# Side-chain choices for a nanobody against a PemK/MazF toxin

A loop arginine, long and positively charged, stands out at this site on a bacterial PemK/MazF family toxin from a type II toxin-antitoxin system. The binder is a 117-residue nanobody. All structures and effects on binding described here are computed, not measured.

Target sequence: MDKLNFGDIVLLKFPFTDTKTFKKRPALIINDLNDDDVIVCRITSKIYKTPFDVYIDNWEKSGLRLPSVIRVHKLATLEKDMVEIVMGKIHNSLKEKIRTIITKLTD

Starting design: EVQLVESGGGLVQPGGSLTLSCAASGFVERIDLLAWYRQAPGKKRELVAFINHAGNTNYMDSVKGRFTISRDNAKNSVYLQMNSLRAEDTAVYYCAAFDLVEGTESWGQGTLVTVSS

Co-folded model of the target and the binder:
């Protein structure tokens, strides 16, 4: 997996853990840092409505089974090898909403 | 819980074909992705192909044009049609199902494919 783009929806590998509370989740690629790392944020089918959540209304076209939100404030930097599957992409119109939210995280 | 049973593996000559089958049972309505993985001796398990709930597919580069993933929703089954087989396709093939809401996965026990003259 050589190239990841802003807007890619990915499945993250489970780290080796004994806890039953760890669950594999879809995530949105924010940036490929052109080293061994990527920046991601969470995607969930639990519908949150904070100012930092972006609703995906065309979820099936994005590779998701259920209506979902992107939780833009739930950022993480992860090793690129934590990405197992690139399962879809968000619609380009959502990218601009996400850029606006990211700009506001430092307000 | 989802249970997966693979079948269809065997010995085949280079250039030959095989169809792998994977029958799913249990909570199959919750499956977001169905995938075939393979693992050759001494190598990491790798994704071969997947099919999502909407029927969209994707393939690793080395199998594009040779392998086809498909599903039969009435039989809760996923298939991997493998054509133009090569020695490097020799591996144990695993079916996997992912529930992205609960964050869970299920795996079959694997079926061996050997490509040898």
């Amino acid at each position: 997996m050589d190239k990841l783009n802003f807007g890619d929806i990915v499945l993250l590998k489970f780290p080796f853990t004994d806890t039953k509370t760890f669950k594999k989740r879809p995530a949105l690629i924010i940036n490929d840092l052109n080293d061994d790392d990527v920046i991601v944020c969470r995607i969930t089918s639990k519908i949150y409505k904070t100012p930092f959540d972006v609703y995906i209304d065309n979820w099936e076209k994005s590779g998701l089974r259920l209506p979902s939100v992107i939780r833009v404030h739930k950022l993480a930097t992860l090793e690129k090898d934590m990405v197992e599957i690139v399962m879809g992409k968000i619609h380009n119109s959502l990218k601009e909403k996400i850029r606006t939210i990211i700009t506001k995280l430092t307000d | 819980e989802v249970q997966l049973v693979e079948s269809g593996g065997g010995l085949v000559q280079p250039g030959g074909s095989l169809t792998l089958s994977c029958a799913a049972s249990g909570f199959v309505e919750r499956i977001d992705l169905l995938a075939w993985y393979r693992q050759a001796p001494g190598k990491k398990r790798e994704l071969v192909a997947f099919i999502n709930h909407a029927g969209n597919t994707n393939y690793m580069d080395s199998v594009k044009g040779r392998f086809t993933i498909s599903r039969d929703n009435a039989k809760n089954s996923v298939y991997l049609q493998m054509n133009s087989l090569r020695a490097e396709d020799t591996a144990v093939y695993y079916c996997a199902a992912f529930d992205l809401v609960e964050g869970t996965e299920s795996w079959g026990q694997g079926t061996l494919v050997t490509v040898s003259s």

That arginine is target Arg65, which initially meets binder Arg30, Asp32 and His53. Each candidate makes one edit to the working design, the best so far, and only improvements carry forward.

## His53→Pro

His53→Pro in CDR2 is computed to weaken binding. Histidine rests against target Arg65, whereas proline makes no lasting contact. Losing that packing may be the cost, although proline could also distort the loop.

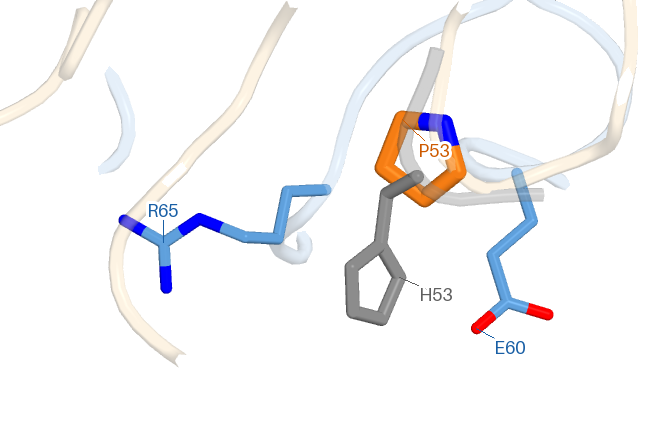
His53→Pro with target Glu60 and Arg65, showing the old side chain in gray, the new one in orange and target residues in blue. Here and below, any dashes link polar atoms that lie close in one sampled model; a bond that most other predictions lack is treated as absent in the text.

## Asn56→Glu

Asn56→Glu in CDR2 likely means worse binding. Asparagine grazes target Glu60, while glutamate brushes target Lys61 and Gly63 instead. Repulsion from Glu60 is plausible, but such light contacts settle little.

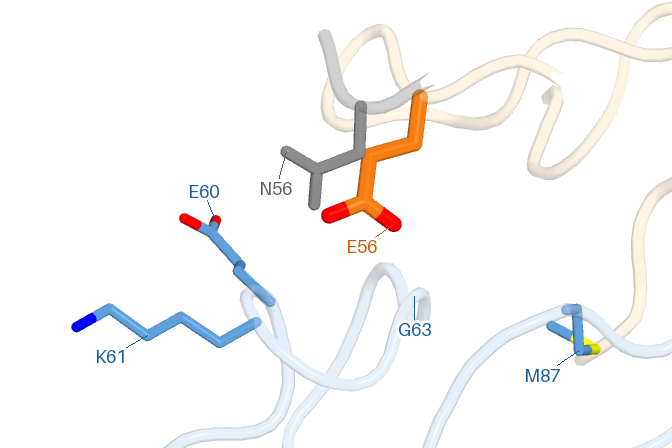
Asn56→Glu with target Glu60, Lys61 and Gly63.

## Val101→Leu

Introducing Val101→Leu in CDR3 is predicted to lower binding sharply. Valine lies against target Leu66, and its backbone hydrogen-bonds to target Arg25. With leucine, the binder cannot be placed reliably. The loop may need valine's shorter, beta-branched shape.

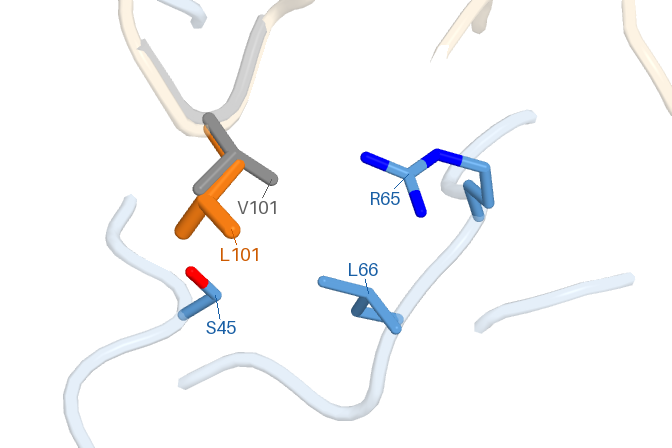
Val101→Leu with target Ser45, Arg65 and Leu66.

## Phe50→Ile

After Phe50→Ile in CDR2, affinity will probably increase. Phenylalanine contacts target Ile85, while isoleucine reaches both Ile85 and Met87. Binder Leu33, Leu47 and Asn52 also gain packing against target Leu11, Glu84 and Gly63, respectively. The smaller hydrophobic side chain may let the surfaces settle closer, and the edit joins the working design.

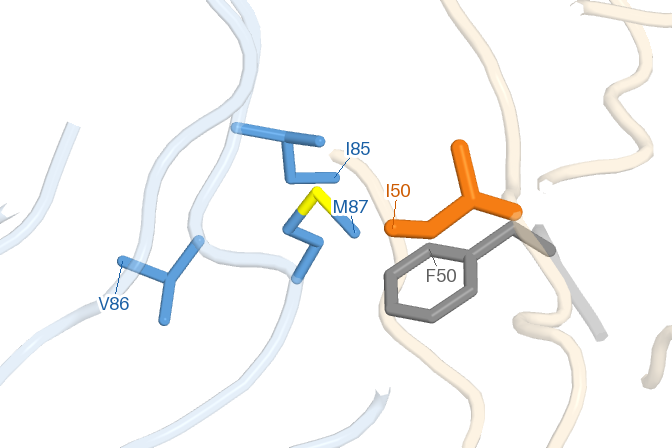
Phe50→Ile with target Ile85, Val86 and Met87.

## Tyr59→Phe

With Tyr59→Phe in CDR2, predicted binding is about the same as for the working design. Either ring only skims target Ile85, so the hydroxyl appears to matter little. Binder Leu100 loses contact with target Leu11 at no evident cost. Tyrosine stays.

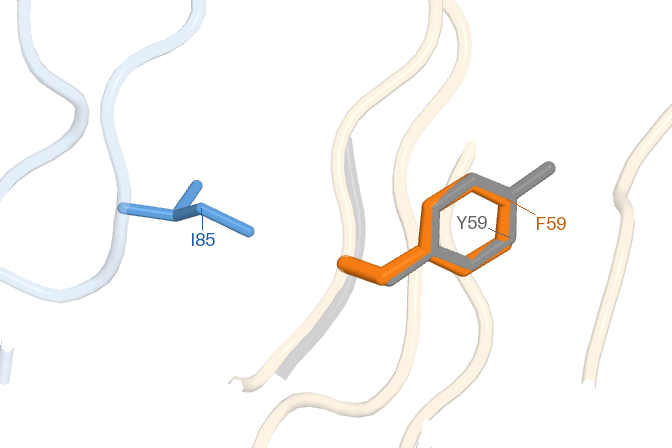
Tyr59→Phe with target Ile85.

## Gly103→Leu

When Gly103→Leu goes into CDR3, modelled affinity rises. Glycine scarcely reaches target Lys23, but leucine lies against both Lys23 and Arg25. These charged residues have long hydrocarbon stems, which probably give leucine a useful nonpolar surface. The edit is kept.

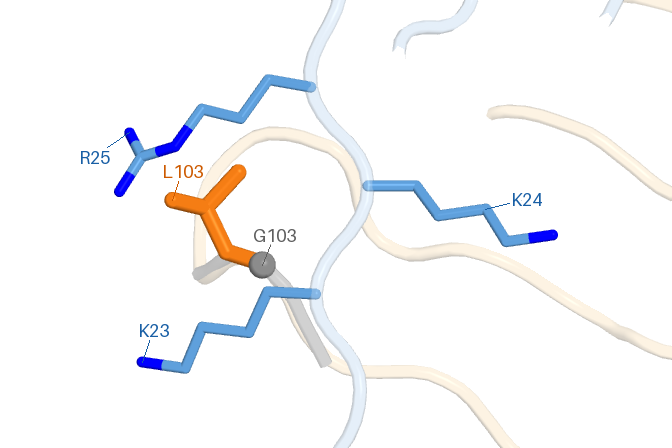
Gly103→Leu with target Lys23, Lys24 and Arg25.

## Asn52→Ala

The computed result for Asn52→Ala in CDR2 is weaker binding. Alanine preserves the packing against target Gly63 but cannot make asparagine's hydrogen bond to the backbone of target Met87. That loss seems to outweigh a new contact between binder Ala54 and target Glu60.

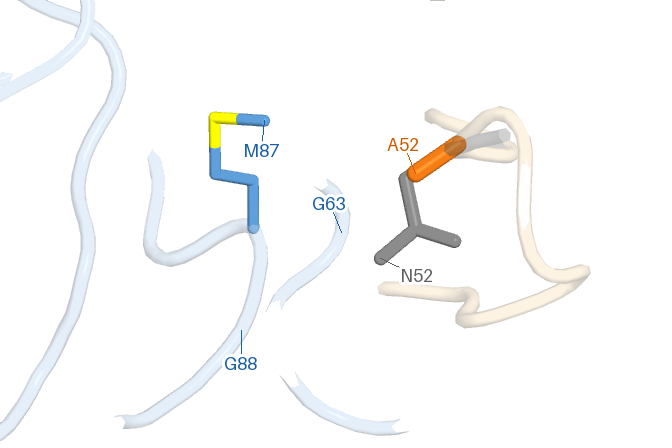
Asn52→Ala with target Gly63, Met87 and Gly88.

## Glu105→Ile

For Glu105→Ile in CDR3, much worse binding is likely. Glutamate forms a salt bridge with target Lys24 in the starting design, but only brushes Phe22, Lys23 and Lys24 in the working design. Isoleucine rests against Lys24, while binder Leu33 loses target Leu11. Removing a negative charge near two lysines may hurt, though the contacts hardly explain so large a drop.

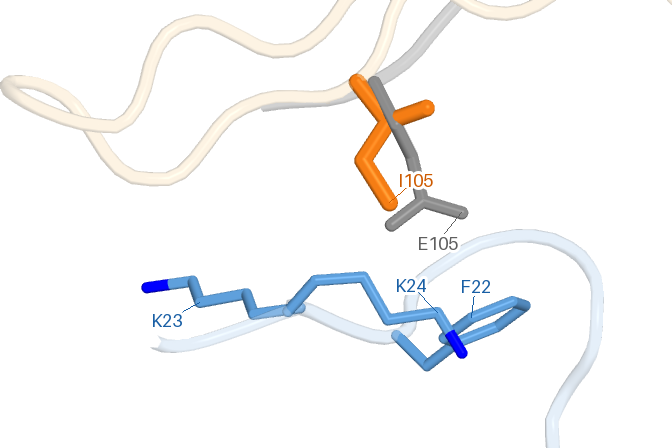
Glu105→Ile with target Phe22, Lys23 and Lys24.

## Asp99→Glu

Introducing Asp99→Glu in CDR3 is expected to lower binding. Aspartate lightly touches target Arg65, and glutamate finds no steady partner. Binder Asn52 also loses its contacts with target Gly63 and Met87, and binder Leu100 loses target Leu11. Since the charge is unchanged, the extra length may shift how the binder sits.

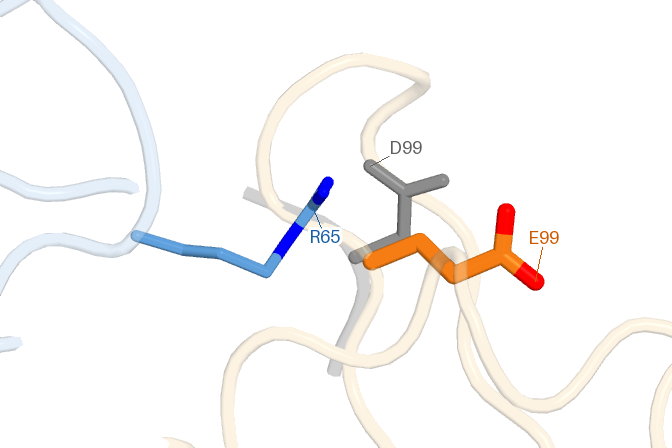
Asp99→Glu with target Arg65.

## Ala54→Arg

After Ala54→Arg in CDR2, affinity will probably fall steeply. Alanine grazes target Glu60 and Gly63. Arginine packs against Glu60 and hydrogen-bonds to the backbone of target Asn58, and binder Val101 regains target Leu66. However, binder Leu33 loses target Met87, and binder Asn52 loses both its packing and its hydrogen bond. The bulky side chain may gain its contacts by displacing more valuable ones.

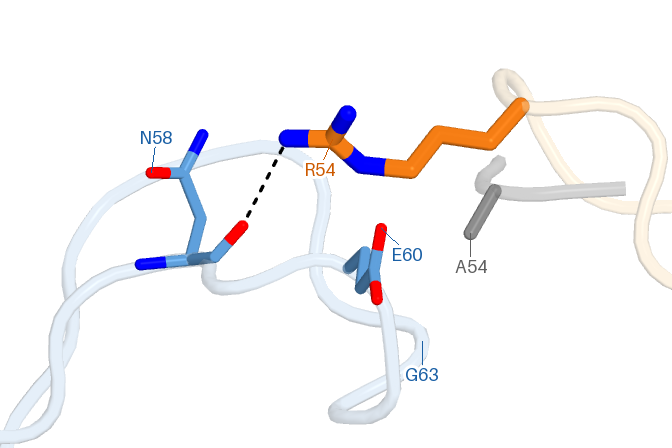
Ala54→Arg with target Asn58, Glu60 and Gly63.

## Leu33→Asp

With Leu33→Asp in CDR1, predicted binding is far weaker than for the working design. Leucine sits against target Leu11 and Met87, and the aspartate candidate has no dependable bound arrangement. Burying a charge against these hydrophobic residues is probably too costly.

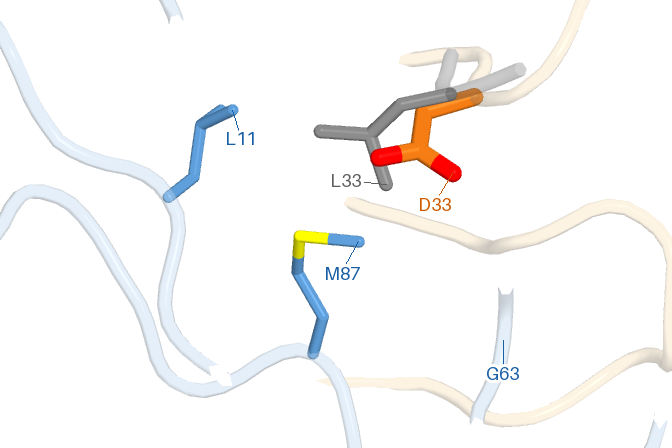
Leu33→Asp with target Leu11, Gly63 and Met87.

## Leu100→Phe

When Leu100→Phe goes into CDR3, predicted affinity rises. Phenylalanine keeps leucine's contacts with target Leu11, Pro26 and Met87 and adds Lys24 and Arg25. The broad ring appears to cover these strand residues more fully, even though binder Leu103 gives up its own contact with Arg25. The edit carries forward.

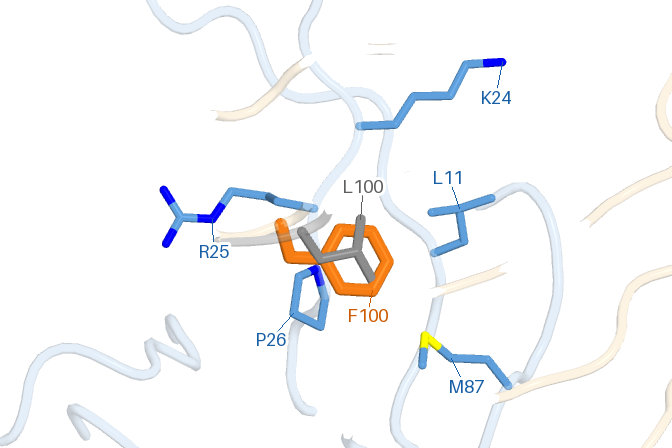
Leu100→Phe with target Leu11, Lys24, Arg25, Pro26 and Met87.

## Ile31→Asp

Ile31→Asp in CDR1 is computed to weaken binding greatly. Both side chains only skim target Arg65. Binder Tyr37 loses a hydrogen bond to target Lys24, but binder Asp99 gains a salt bridge to target Arg65, Leu103 regains target Arg25, and Glu105 bonds to the Lys24 backbone. These contacts do not explain the drop; isoleucine may support the shape of CDR1.

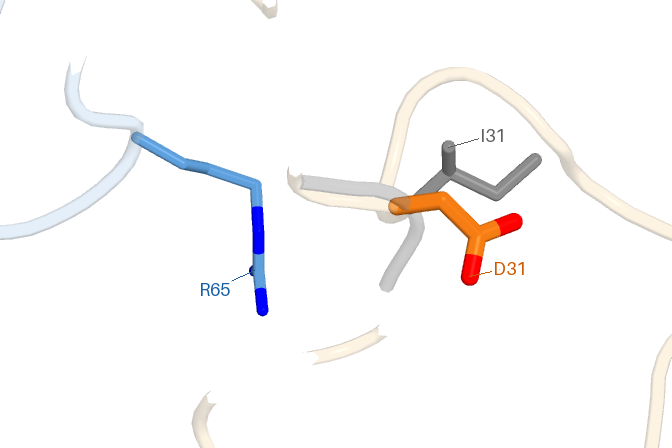
Ile31→Asp with target Arg65.

## Tyr59→Phe alongside Phe100 and Leu103

In the updated working design, Tyr59→Phe again likely makes no difference to binding. Contact with target Ile85 remains marginal for both rings, which fits a dispensable hydroxyl. Tyrosine is retained.

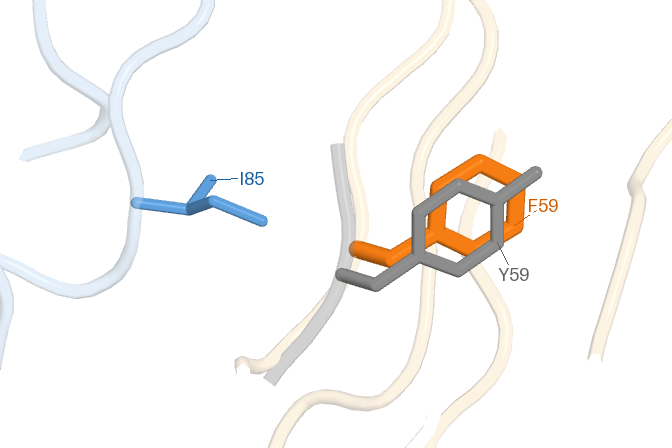
Tyr59→Phe with target Ile85.

## Phe98→Glu

Introducing Phe98→Glu in CDR3 is predicted to lower binding severely. Phenylalanine leans on target Lys24. Glutamate could in principle pair with that lysine, yet no convincing complex emerges. The position seems to need the ring's nonpolar bulk more than an opposite charge.

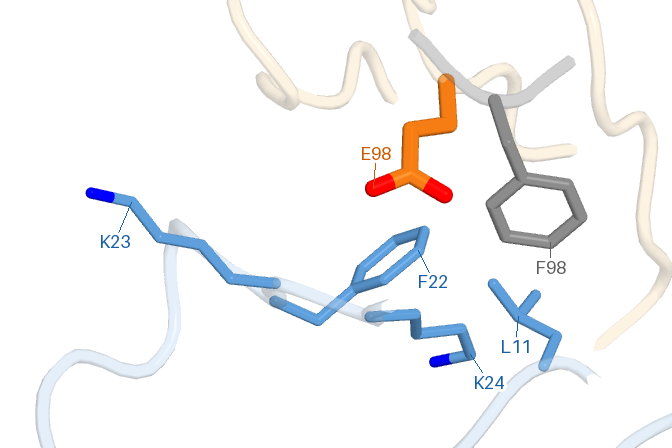
Phe98→Glu with target Leu11, Phe22, Lys23 and Lys24.

## Asp32→His

After Asp32→His in CDR1, affinity will probably decrease sharply. Histidine still lies against target Arg65, but aspartate's salt bridge is gone. A new hydrogen bond from binder Glu105 to the backbone of target Lys24 does not compensate, suggesting that the charge pair is what matters here.

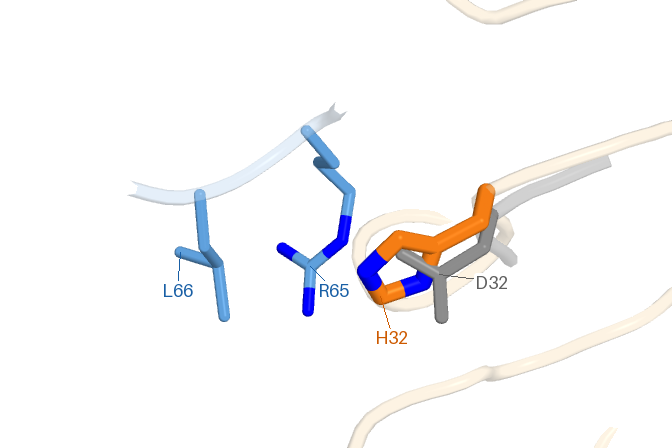
Asp32→His with target Arg65 and Leu66.

## Asn58→Trp

With Asn58→Trp in the binder's CDR2, modelled binding is weaker than for the working design. Asparagine contacts target Ile85 and hydrogen-bonds to the Val86 backbone. Tryptophan spreads over target Gly63, Ile85 and Met87 and bonds to the Met87 backbone instead. Binder Leu33, Leu47 and Ile50 lose target Met87, Glu84 and Ile85, respectively, so the large ring may crowd out its neighbours.

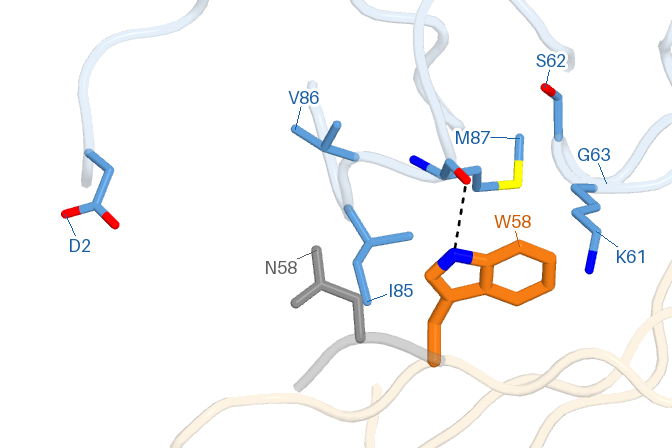
Asn58→Trp with target Gly63, Ile85, Val86 and Met87.

## Phe50→Ile, Gly103→Leu and Leu100→Phe together

The best design in the series combines these three edits. It is predicted to bind far better than the starting design, with a confidently modelled interface.

Final design: EVQLVESGGGLVQPGGSLTLSCAASGFVERIDLLAWYRQAPGKKRELVAIINHAGNTNYMDSVKGRFTISRDNAKNSVYLQMNSLRAEDTAVYYCAAFDFVELTESWGQGTLVTVSS

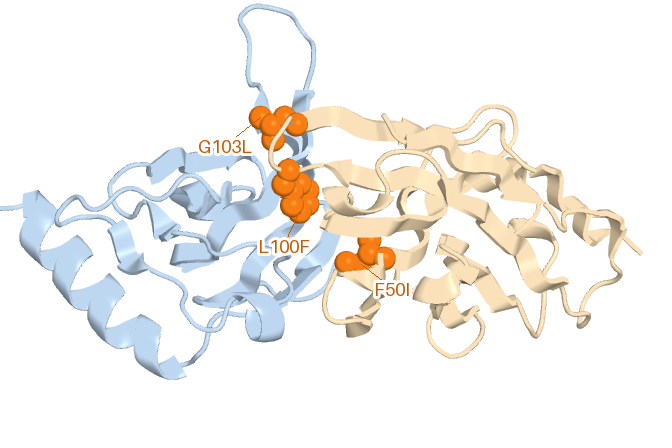
The final complex, with the target in pale blue, the binder in pale orange and the side chains that differ from the start as orange spheres.

## What this target wants from a binder

The predictions favor well-fitted hydrophobic side chains over target Leu11, Pro26, Ile85 and Met87, supplied by binder Leu33, Ile50 and Phe100. The preferred size is local: smaller than phenylalanine at position 50, but a ring at 100. They also favor nonpolar packing against target Lys23 and Lys24, from binder Leu103 and Phe98.

Among polar contacts, they favor binder Asp32 paired with target Arg65, and binder Asn52 and Asn58 hydrogen-bonded to the target backbone at Met87 and Val86. Binder His53 and Val101 are worth keeping, as are Ile31, Asp99 and Glu105 despite their sparse contacts. Position 59 accepts tyrosine or phenylalanine.

The predictions argue against acidic replacements at binder positions 31, 33, 56 and 98, bulky ones at 54 and 58, and even one extra carbon at 99 or 101. Each warning rests on a single substitution, but several suggest that a new contact is a poor trade when it disturbs the existing fit around target Met87.